The starting design is a 94-residue helical minibinder set against a Nudix hydrolase domain-containing protein from Actinomycetes.

Target sequence: MPRDAAKVACYVVHEGHLLVFTHDEMPMTVTGVQIPAGSVEPGESPEDAAVRELFEETGRHGQVVRCLGIQRYDLRPTRDEVAVRHYFQMRMTAADVAERWTAGESNPSHSGAGTSWTCWWIPLTDAHVLAAGFGALLGSMLAGNTAR

Starting design: MKEEFKEELLNILLKALEEGNEALYFIAKNYMVVEFGLDAQEFDSAYYSSGEERKKKIESILSKLSASQLKETIEHVNSITPEELKFMAKILAQ

Predicted starting complex, target first:
Amino acid sequence: MPRDAAKVACYVVHEGHLLVFTHDEMPMTVTGVQIPAGSVEPGESPEDAAVRELFEETGRHGQVVRCLGIQRYDLRPTRDEVAVRHYFQMRMTAADVAERWTAGESNPSHSGAGTSWTCWWIPLTDAHVLAAGFGALLGSMLAGNTAR
Amino acid sequence: MKEEFKEELLNILLKALEEGNEALYFIAKNYMVVEFGLDAQEFDSAYYSSGEERKKKIESILSKLSASQLKETIEHVNSITPEELKFMAKILAQ
């Protein structure tokens, strides 16, 4: 059986907006819109991974507000693993929903060629455009109670 | 015409998922969500289901589209490049 791979996904929310990013190389009609996400490292809690991934992918600091749940899915044949993804509602330090900024592996301190992406805020009413299965727990977050 | 396009696209999407070509499924989703305003969470719910339940969920989603929208999506899916598939596969692996 494939190995479980612990992962995180970050719903960073401020003033009714969700922090997202798009790749500068590909249109949204192909990629959709992404949120900070990635693998939990050995010896790292999922909460610490969420904070780290937010910083690594956006250059911004934040905190976990709460865990929204876990979603399991099979990554085969792309990877021989089953993802166990923890979804967190988060807040970002000094958030400004009007801000748009560039992040990515183009930072000078990193070796190798990088890719570039643009971070910005979408209204939660537009969050239906999230890539892949990353929208899996948006409904739970938006409800706080049940939303119908 | 609508029913023919709907059945064609349904079969394309189901075959993609059965064969592990999830990148194709999600590019098709992204197109329909971005261009026609469909609900991404319905596609995600279908993705996490299986068998007849998955088929019914996808069919229900596609029933919301007109014949021309279904045709446009089939054309988009048929034009997906290997580079686009590879890029989407990287996103899925995160």

The binder's helix 2 lies along target M28 to G32 and V129 to A132, while helix 3 meets target Q71, Y73 and G133. Helix 6 runs past target H23, M26 and T31, and the binder's tail reaches target K7, Q34 and R85. All structures and binding changes here are computed, and none has been confirmed by measurement. Every swap is made in the binder, starting from the best version so far, the working design.

## Trial 1: Positions 39 and 56

What follows from D to N at position 39, in a loop, and K to R at position 56, in helix 4? Neither original residue has a steady target contact.

Prediction: Binding is essentially unchanged, so the working design stays. N39 only grazes target H128 and R56 makes no lasting contact, which probably leaves little to gain or lose.

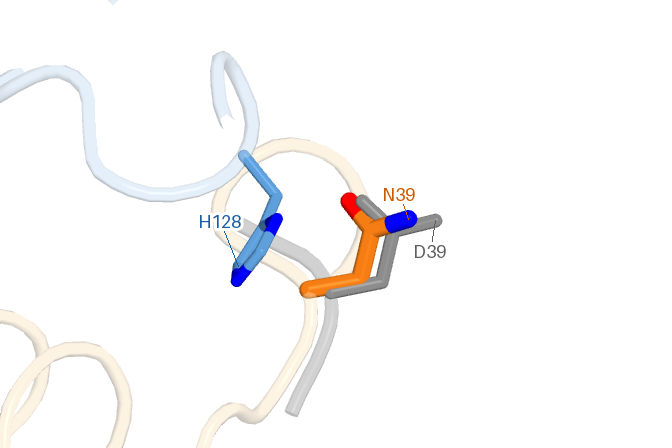
D to N at position 39 near target H128, with the old side chain gray, the new one orange and target residues blue. Here and below, any dashes link polar atoms that lie close in one sampled model; the text follows the consensus of the predictions, so the two can differ.

## Trial 2: Positions 44 and 91

Binder D44 rests against target G133, and I91 against target T31 and Q34. What happens with D to W at position 44 and I to N at position 91?

Prediction: The modelled interface deteriorates, and both swaps are dropped. W44 lies against target A132, which binder F26 stops touching, while N91 makes only faint contacts. Crowding by tryptophan or loss of isoleucine's nonpolar packing could be responsible.

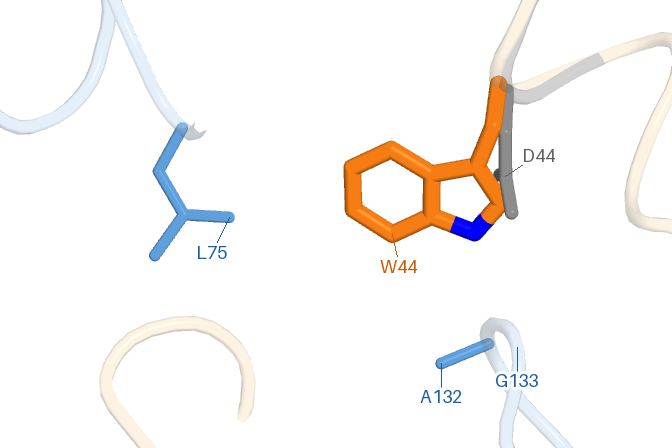
D to W at position 44 with target L75, A132 and G133, the old binder overlaid on the new pose.

## Trial 3: Positions 30 and 94

Binder N30 hydrogen-bonds to the backbone of target V30 and T31. Q94 bonds to target Q34 and, through its own backbone, to R85. How do N to S at position 30 and Q to R at position 94 fare?

Prediction: Predicted binding is improved, and both swaps are kept. S30 bonds to the backbone of target V30 and G32. R94 retains the old bonds, reaches the backbone of target I35 and A37, and forms a salt bridge with E57. Its length and positive charge plausibly help, though the swaps are not separated.

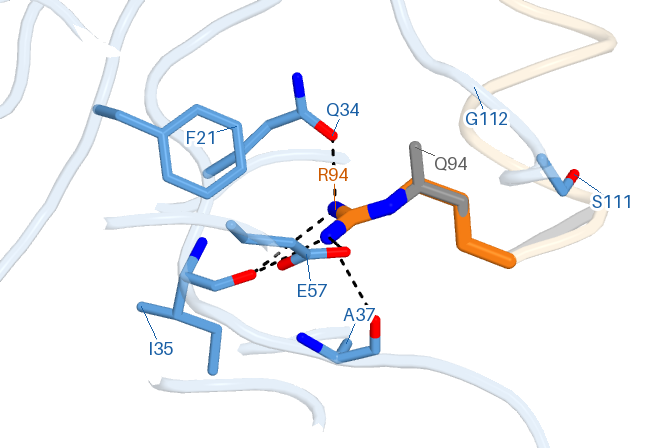
Q to R at position 94 among target residues including Q34, I35, A37 and E57.

## Trial 4: Positions 29 and 92

Binder K29 bonds to the backbone of target L130 and A132, and L92 nestles against target Y73 and A132. What comes of K to Q at position 29 and L to I at position 92?

Prediction: The modelled interface improves, and this becomes the working design. Q29 gives up the lysine's bonds, but the backbone of I92 bonds to target Y73 and R85, and binder A40 pairs backbones with target H128. A better-seated main chain may outweigh the losses.

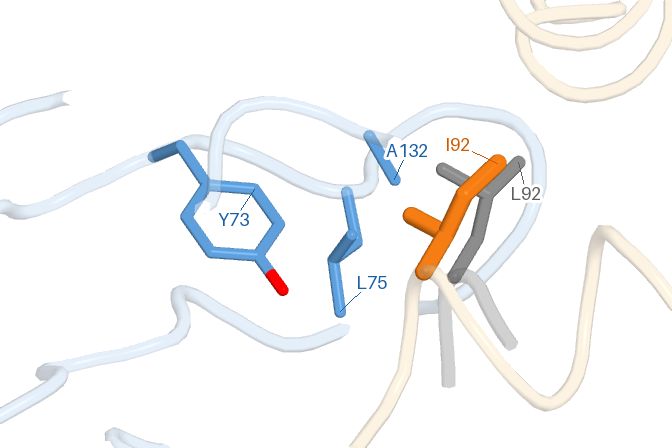
L to I at position 92 beside target Y73, L75 and A132.

## Trial 5: Positions 83, 91 and 94

Binder E83 brushes target M26, I91 meets target T31 and Q34, and R94 pairs with target E57. What about E to D at position 83, I to L at position 91 and R to Y at position 94?

Prediction: Predicted binding is sharply reduced, and the swaps are discarded. D83 and L91 largely preserve the old contacts, but Y94 keeps only the backbone bond to target R85. The lost salt bridge and side-chain bonding are the likeliest cause.

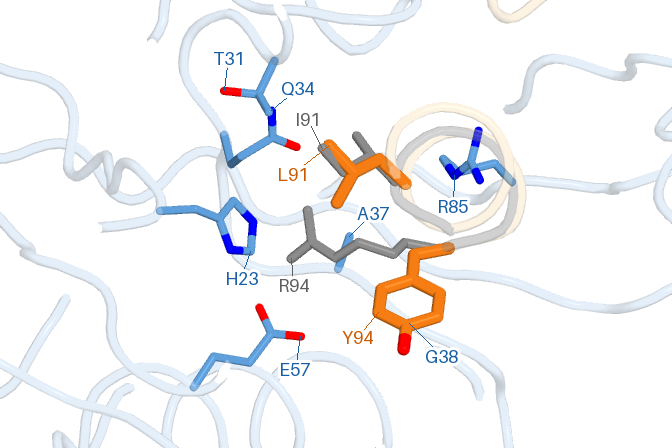
R to Y at position 94 and I to L at position 91, with target residues including T31, Q34 and E57.

## Trial 6: Positions 26, 87 and 88

Binder F26 touches target A132, F87 sits against target H23, M26 and T31, and M88 also meets T31. What results from F to Q at position 26, F to Y at position 87 and M to L at position 88?

Prediction: The modelled interface deteriorates greatly, so the working design stands. The new residues keep the same partners, and Y87 even bonds to target H23. Binder I91, I92 and R94 each lose contact, hinting at a displaced tail, but the contacts do not identify a culprit.

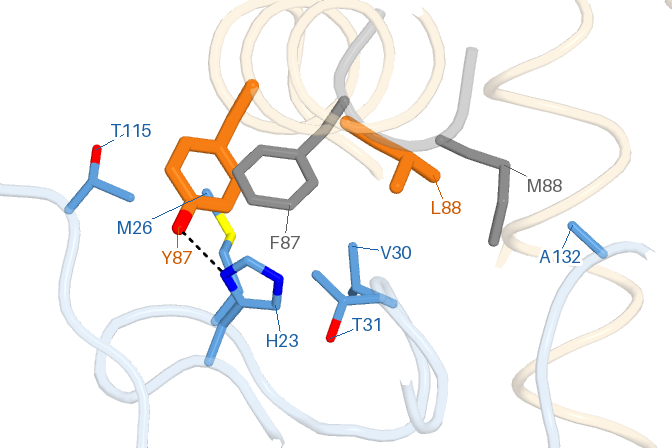
F to Y at position 87 and M to L at position 88 near target H23, M26, V30 and T31.

## Trial 7: Positions 19, 31 and 93

Binder E19 skims target P77, Y31 leans on target T29 and shares a backbone bond with it, and the backbone of A93 bonds to target K7. What do E to F at position 19, Y to D at position 31 and A to L at position 93 do?

Prediction: Predicted binding is greatly reduced, and nothing carries forward. The binder cannot be placed reliably, so contacts offer no explanation. Leucine may be too bulky at 93, or aspartate may unsettle helix 2.

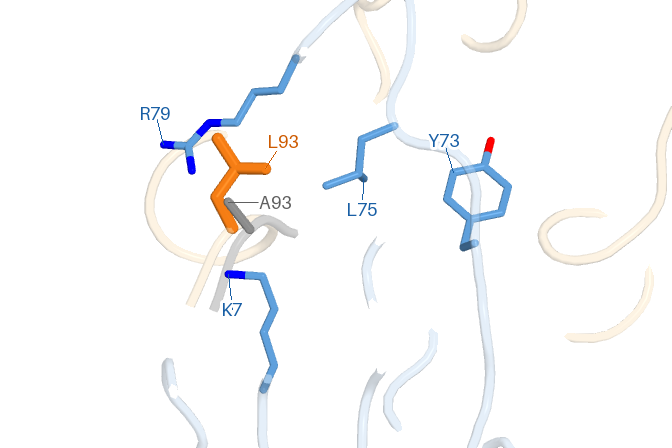
A to L at position 93 with target K7, Y73, L75 and R79.

## Trial 8: Position 92

The backbone of binder I92 bonds to target Y73 and R85. What does I to L at position 92 do alone?

Prediction: The modelled interface deteriorates, and isoleucine stays. L92 loses those bonds and only brushes target A132. These side chains are isomers, so shape probably matters in seating the backbone, suggesting that isoleucine contributed in trial 4.

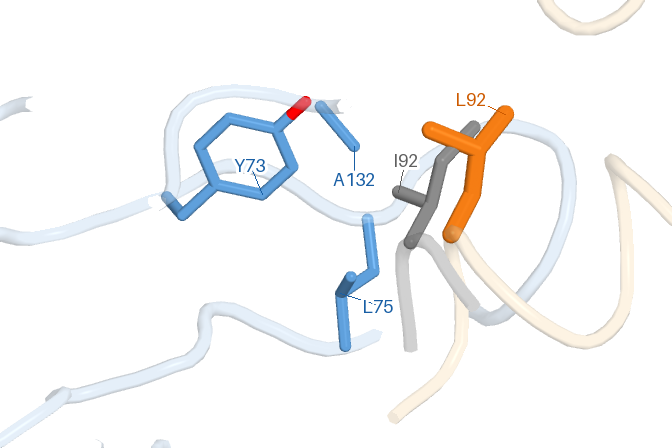
I to L at position 92 beside target Y73, L75 and A132.

## Trial 9: Position 88

Binder M88 lies against target T31. How does M to K at position 88 affect the interface?

Prediction: Predicted binding is improved, and lysine joins the working design. K88 still touches target T31 and adds bonds to the backbone of V30 and T31. Its amine likely suits carbonyls exposed at the end of this target helix, which methionine cannot satisfy.

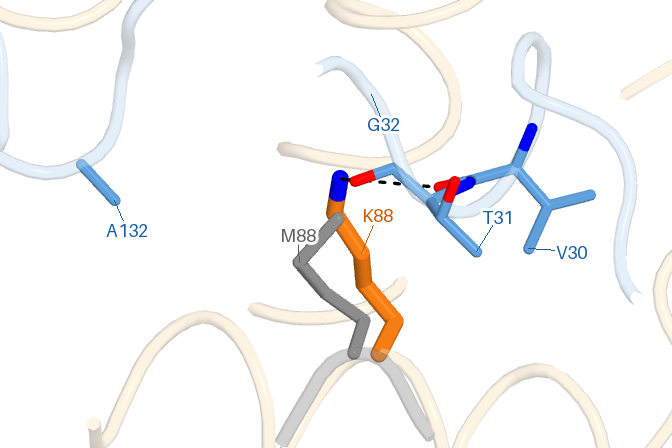
M to K at position 88 with target V30, T31, G32 and A132.

## Trial 10: Positions 92 and 94

Binder I92 now touches target A132, while R94 engages target Q34, I35, A37, E57 and R85. What follows from I to V at position 92 and R to E at position 94?

Prediction: Predicted binding is reduced, and neither swap is retained. V92 makes only glancing contacts, and E94 loses the arginine's bonds while sitting near the negative target E57. Repulsion is a likely cause, though the smaller valine may contribute.

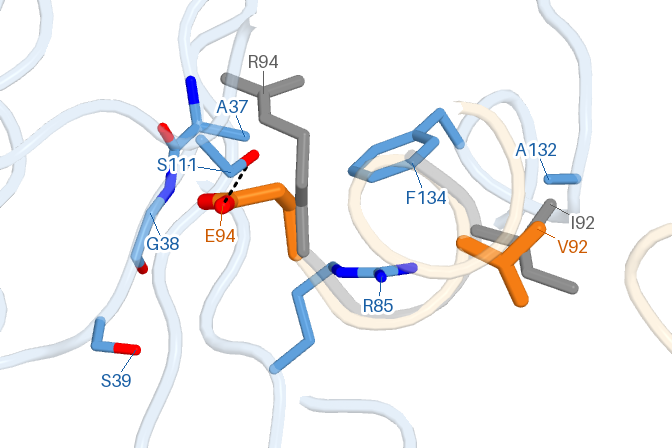
R to E at position 94 and I to V at position 92, with target residues including A37, R85 and A132.

## Trial 11: Positions 26, 39 and 41

Binder F26 contacts target A131 and A132, D39 grazes target H128, and Q41 bonds to the backbone of target G135. What happens with F to R at position 26, D to N at position 39 and Q to L at position 41?

Prediction: The modelled interface improves, and all these swaps carry forward. R26 still meets target A132 and bonds to Y73, as binder E22 now does too. N39 settles against target H128, and L41 against H128 and G135. Since N39 made no evident difference in trial 1, R26 or L41 may matter more.

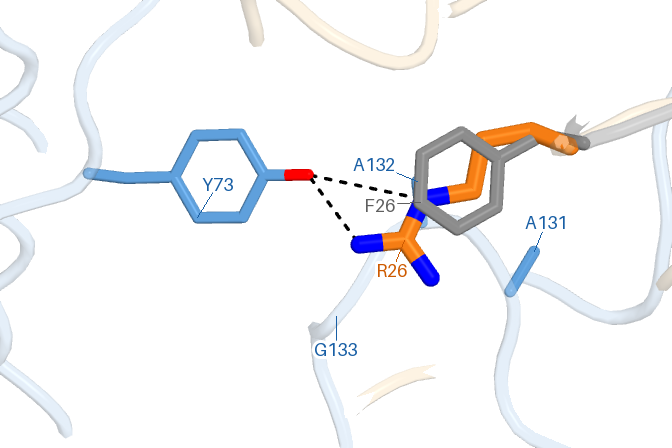
F to R at position 26 near target Y73, A131, A132 and G133.

## Trial 12: Positions 31 and 40

Binder Y31 rests on target T29, while A40 touches target V129 and pairs backbones with H128. How do Y to L at position 31 and A to T at position 40 fare?

Prediction: Predicted binding is reduced, leaving the working design as it was. L31 still meets target T29. T40 keeps its backbone bond but leans on target H128 instead of V129, and binder L41 loses its contacts. The branched threonine may crowd this spot.

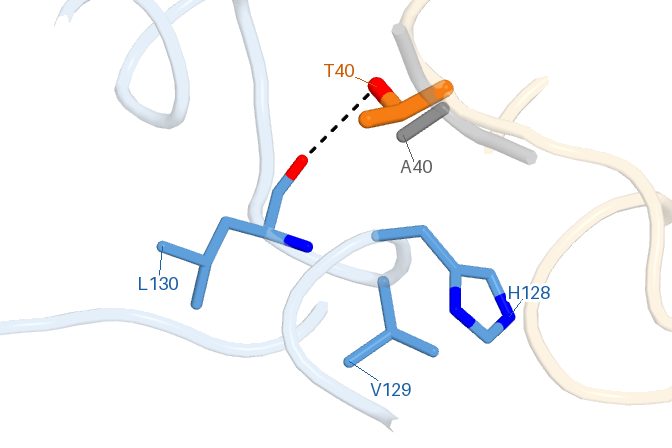
A to T at position 40 beside target H128, V129 and L130.

## Trial 13: Positions 48, 87 and 88

Binder Y48 engages target Q71 and Y73, F87 covers target H23, M26 and T31, and K88 bonds to the backbone of target V30 and T31. What comes of Y to N at position 48, F to V at position 87 and K to F at position 88?

Prediction: The modelled interface deteriorates severely, and the swaps are set aside. N48 has no stable contact, V87 reaches only target M26, and F88 offers packing without hydrogen bonds. Any of these losses could contribute.

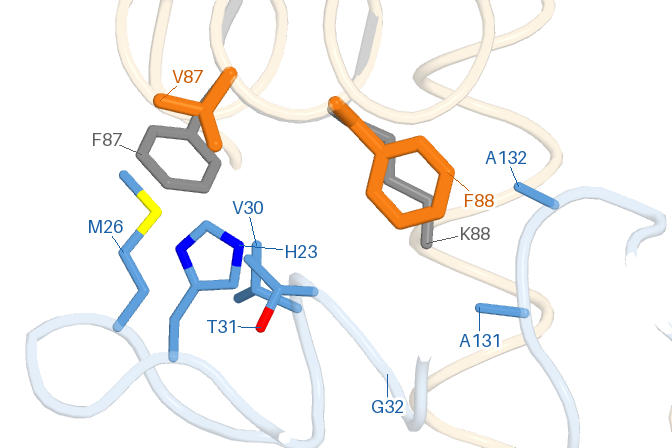
K to F at position 88 and F to V at position 87 near target H23, M26, V30 and T31.

## Trial 14: Positions 90 and 93

Binder K90 has no lasting target contact, while A93 touches target L75 and R79 and bonds through its backbone to K7. What about K to A at position 90 and A to P at position 93?

Prediction: Predicted binding is greatly reduced, and both swaps are dropped. The binder shifts, losing contacts at target H128 and V129. A90 stays unengaged, and P93 only skims target R85. Proline's rigid ring probably distorts the end of helix 6.

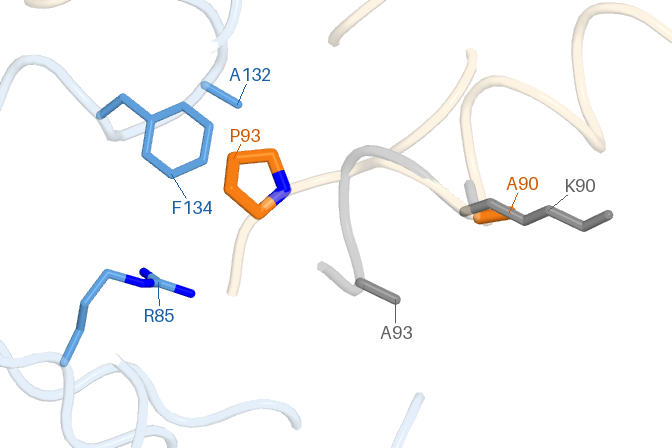
A to P at position 93 and K to A at position 90 with target R85, A132 and F134, the old binder overlaid on the new pose.

## Trial 15: Positions 22 and 91

Binder E22 bonds to target Y73, and I91 lies against target T31 and Q34. What results from E to K at position 22 and I to P at position 91?

Prediction: The modelled interface deteriorates sharply, and neither swap is kept. No dependable arrangement emerges, so contacts cannot show why. Proline may break helix 6, or lysine may repel the neighboring binder R26.

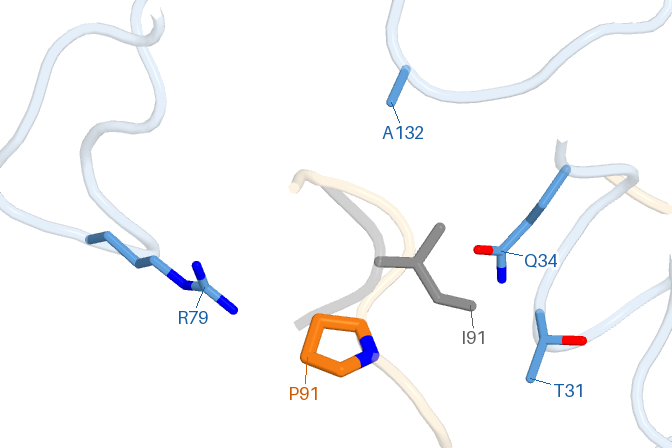
I to P at position 91 with target T31, Q34, R79 and A132.

## What this target wants

The best design comes from trial 11 and carries the swaps from trials 3, 4, 9 and 11. Its interface is modelled with confidence, and its predicted binding is greatly improved over the start.

Final design: MKEEFKEELLNILLKALEEGNEALYRIAQSYMVVEFGLNALEFDSAYYSSGEERKKKIESILSKLSASQLKETIEHVNSITPEELKFKAKIIAR

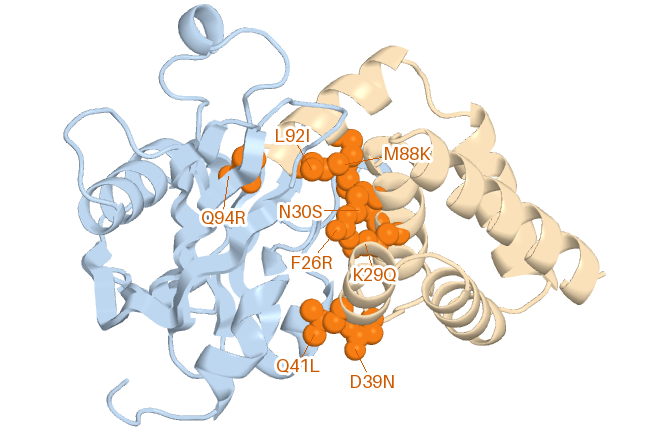
The final complex, with the target pale blue, the binder pale orange and side chains that differ from the start as orange spheres.

The predictions favor hydrogen-bond donors facing the target's exposed backbone: lysine at binder position 88 for target V30 and T31, and arginine at 94 for target I35, A37 and the acidic E57. Between them, they favor nonpolar F87, I91 and I92 and a small A93. Elsewhere, binder E22, R26 and Y48 supply polar partners and packing around target Q71 and Y73, while a small A40 and nonpolar L41 fit beside target H128.

Single swaps support only lysine over methionine at 88 and isoleucine over leucine at 92; the other preferences are inferred from grouped swaps. With that caution, the predictions argue against proline in helix 6, an acidic or aromatic residue at 94, extra bulk at 40, 44 or 93, and shrinking the aromatic side chains at 31, 48 and 87.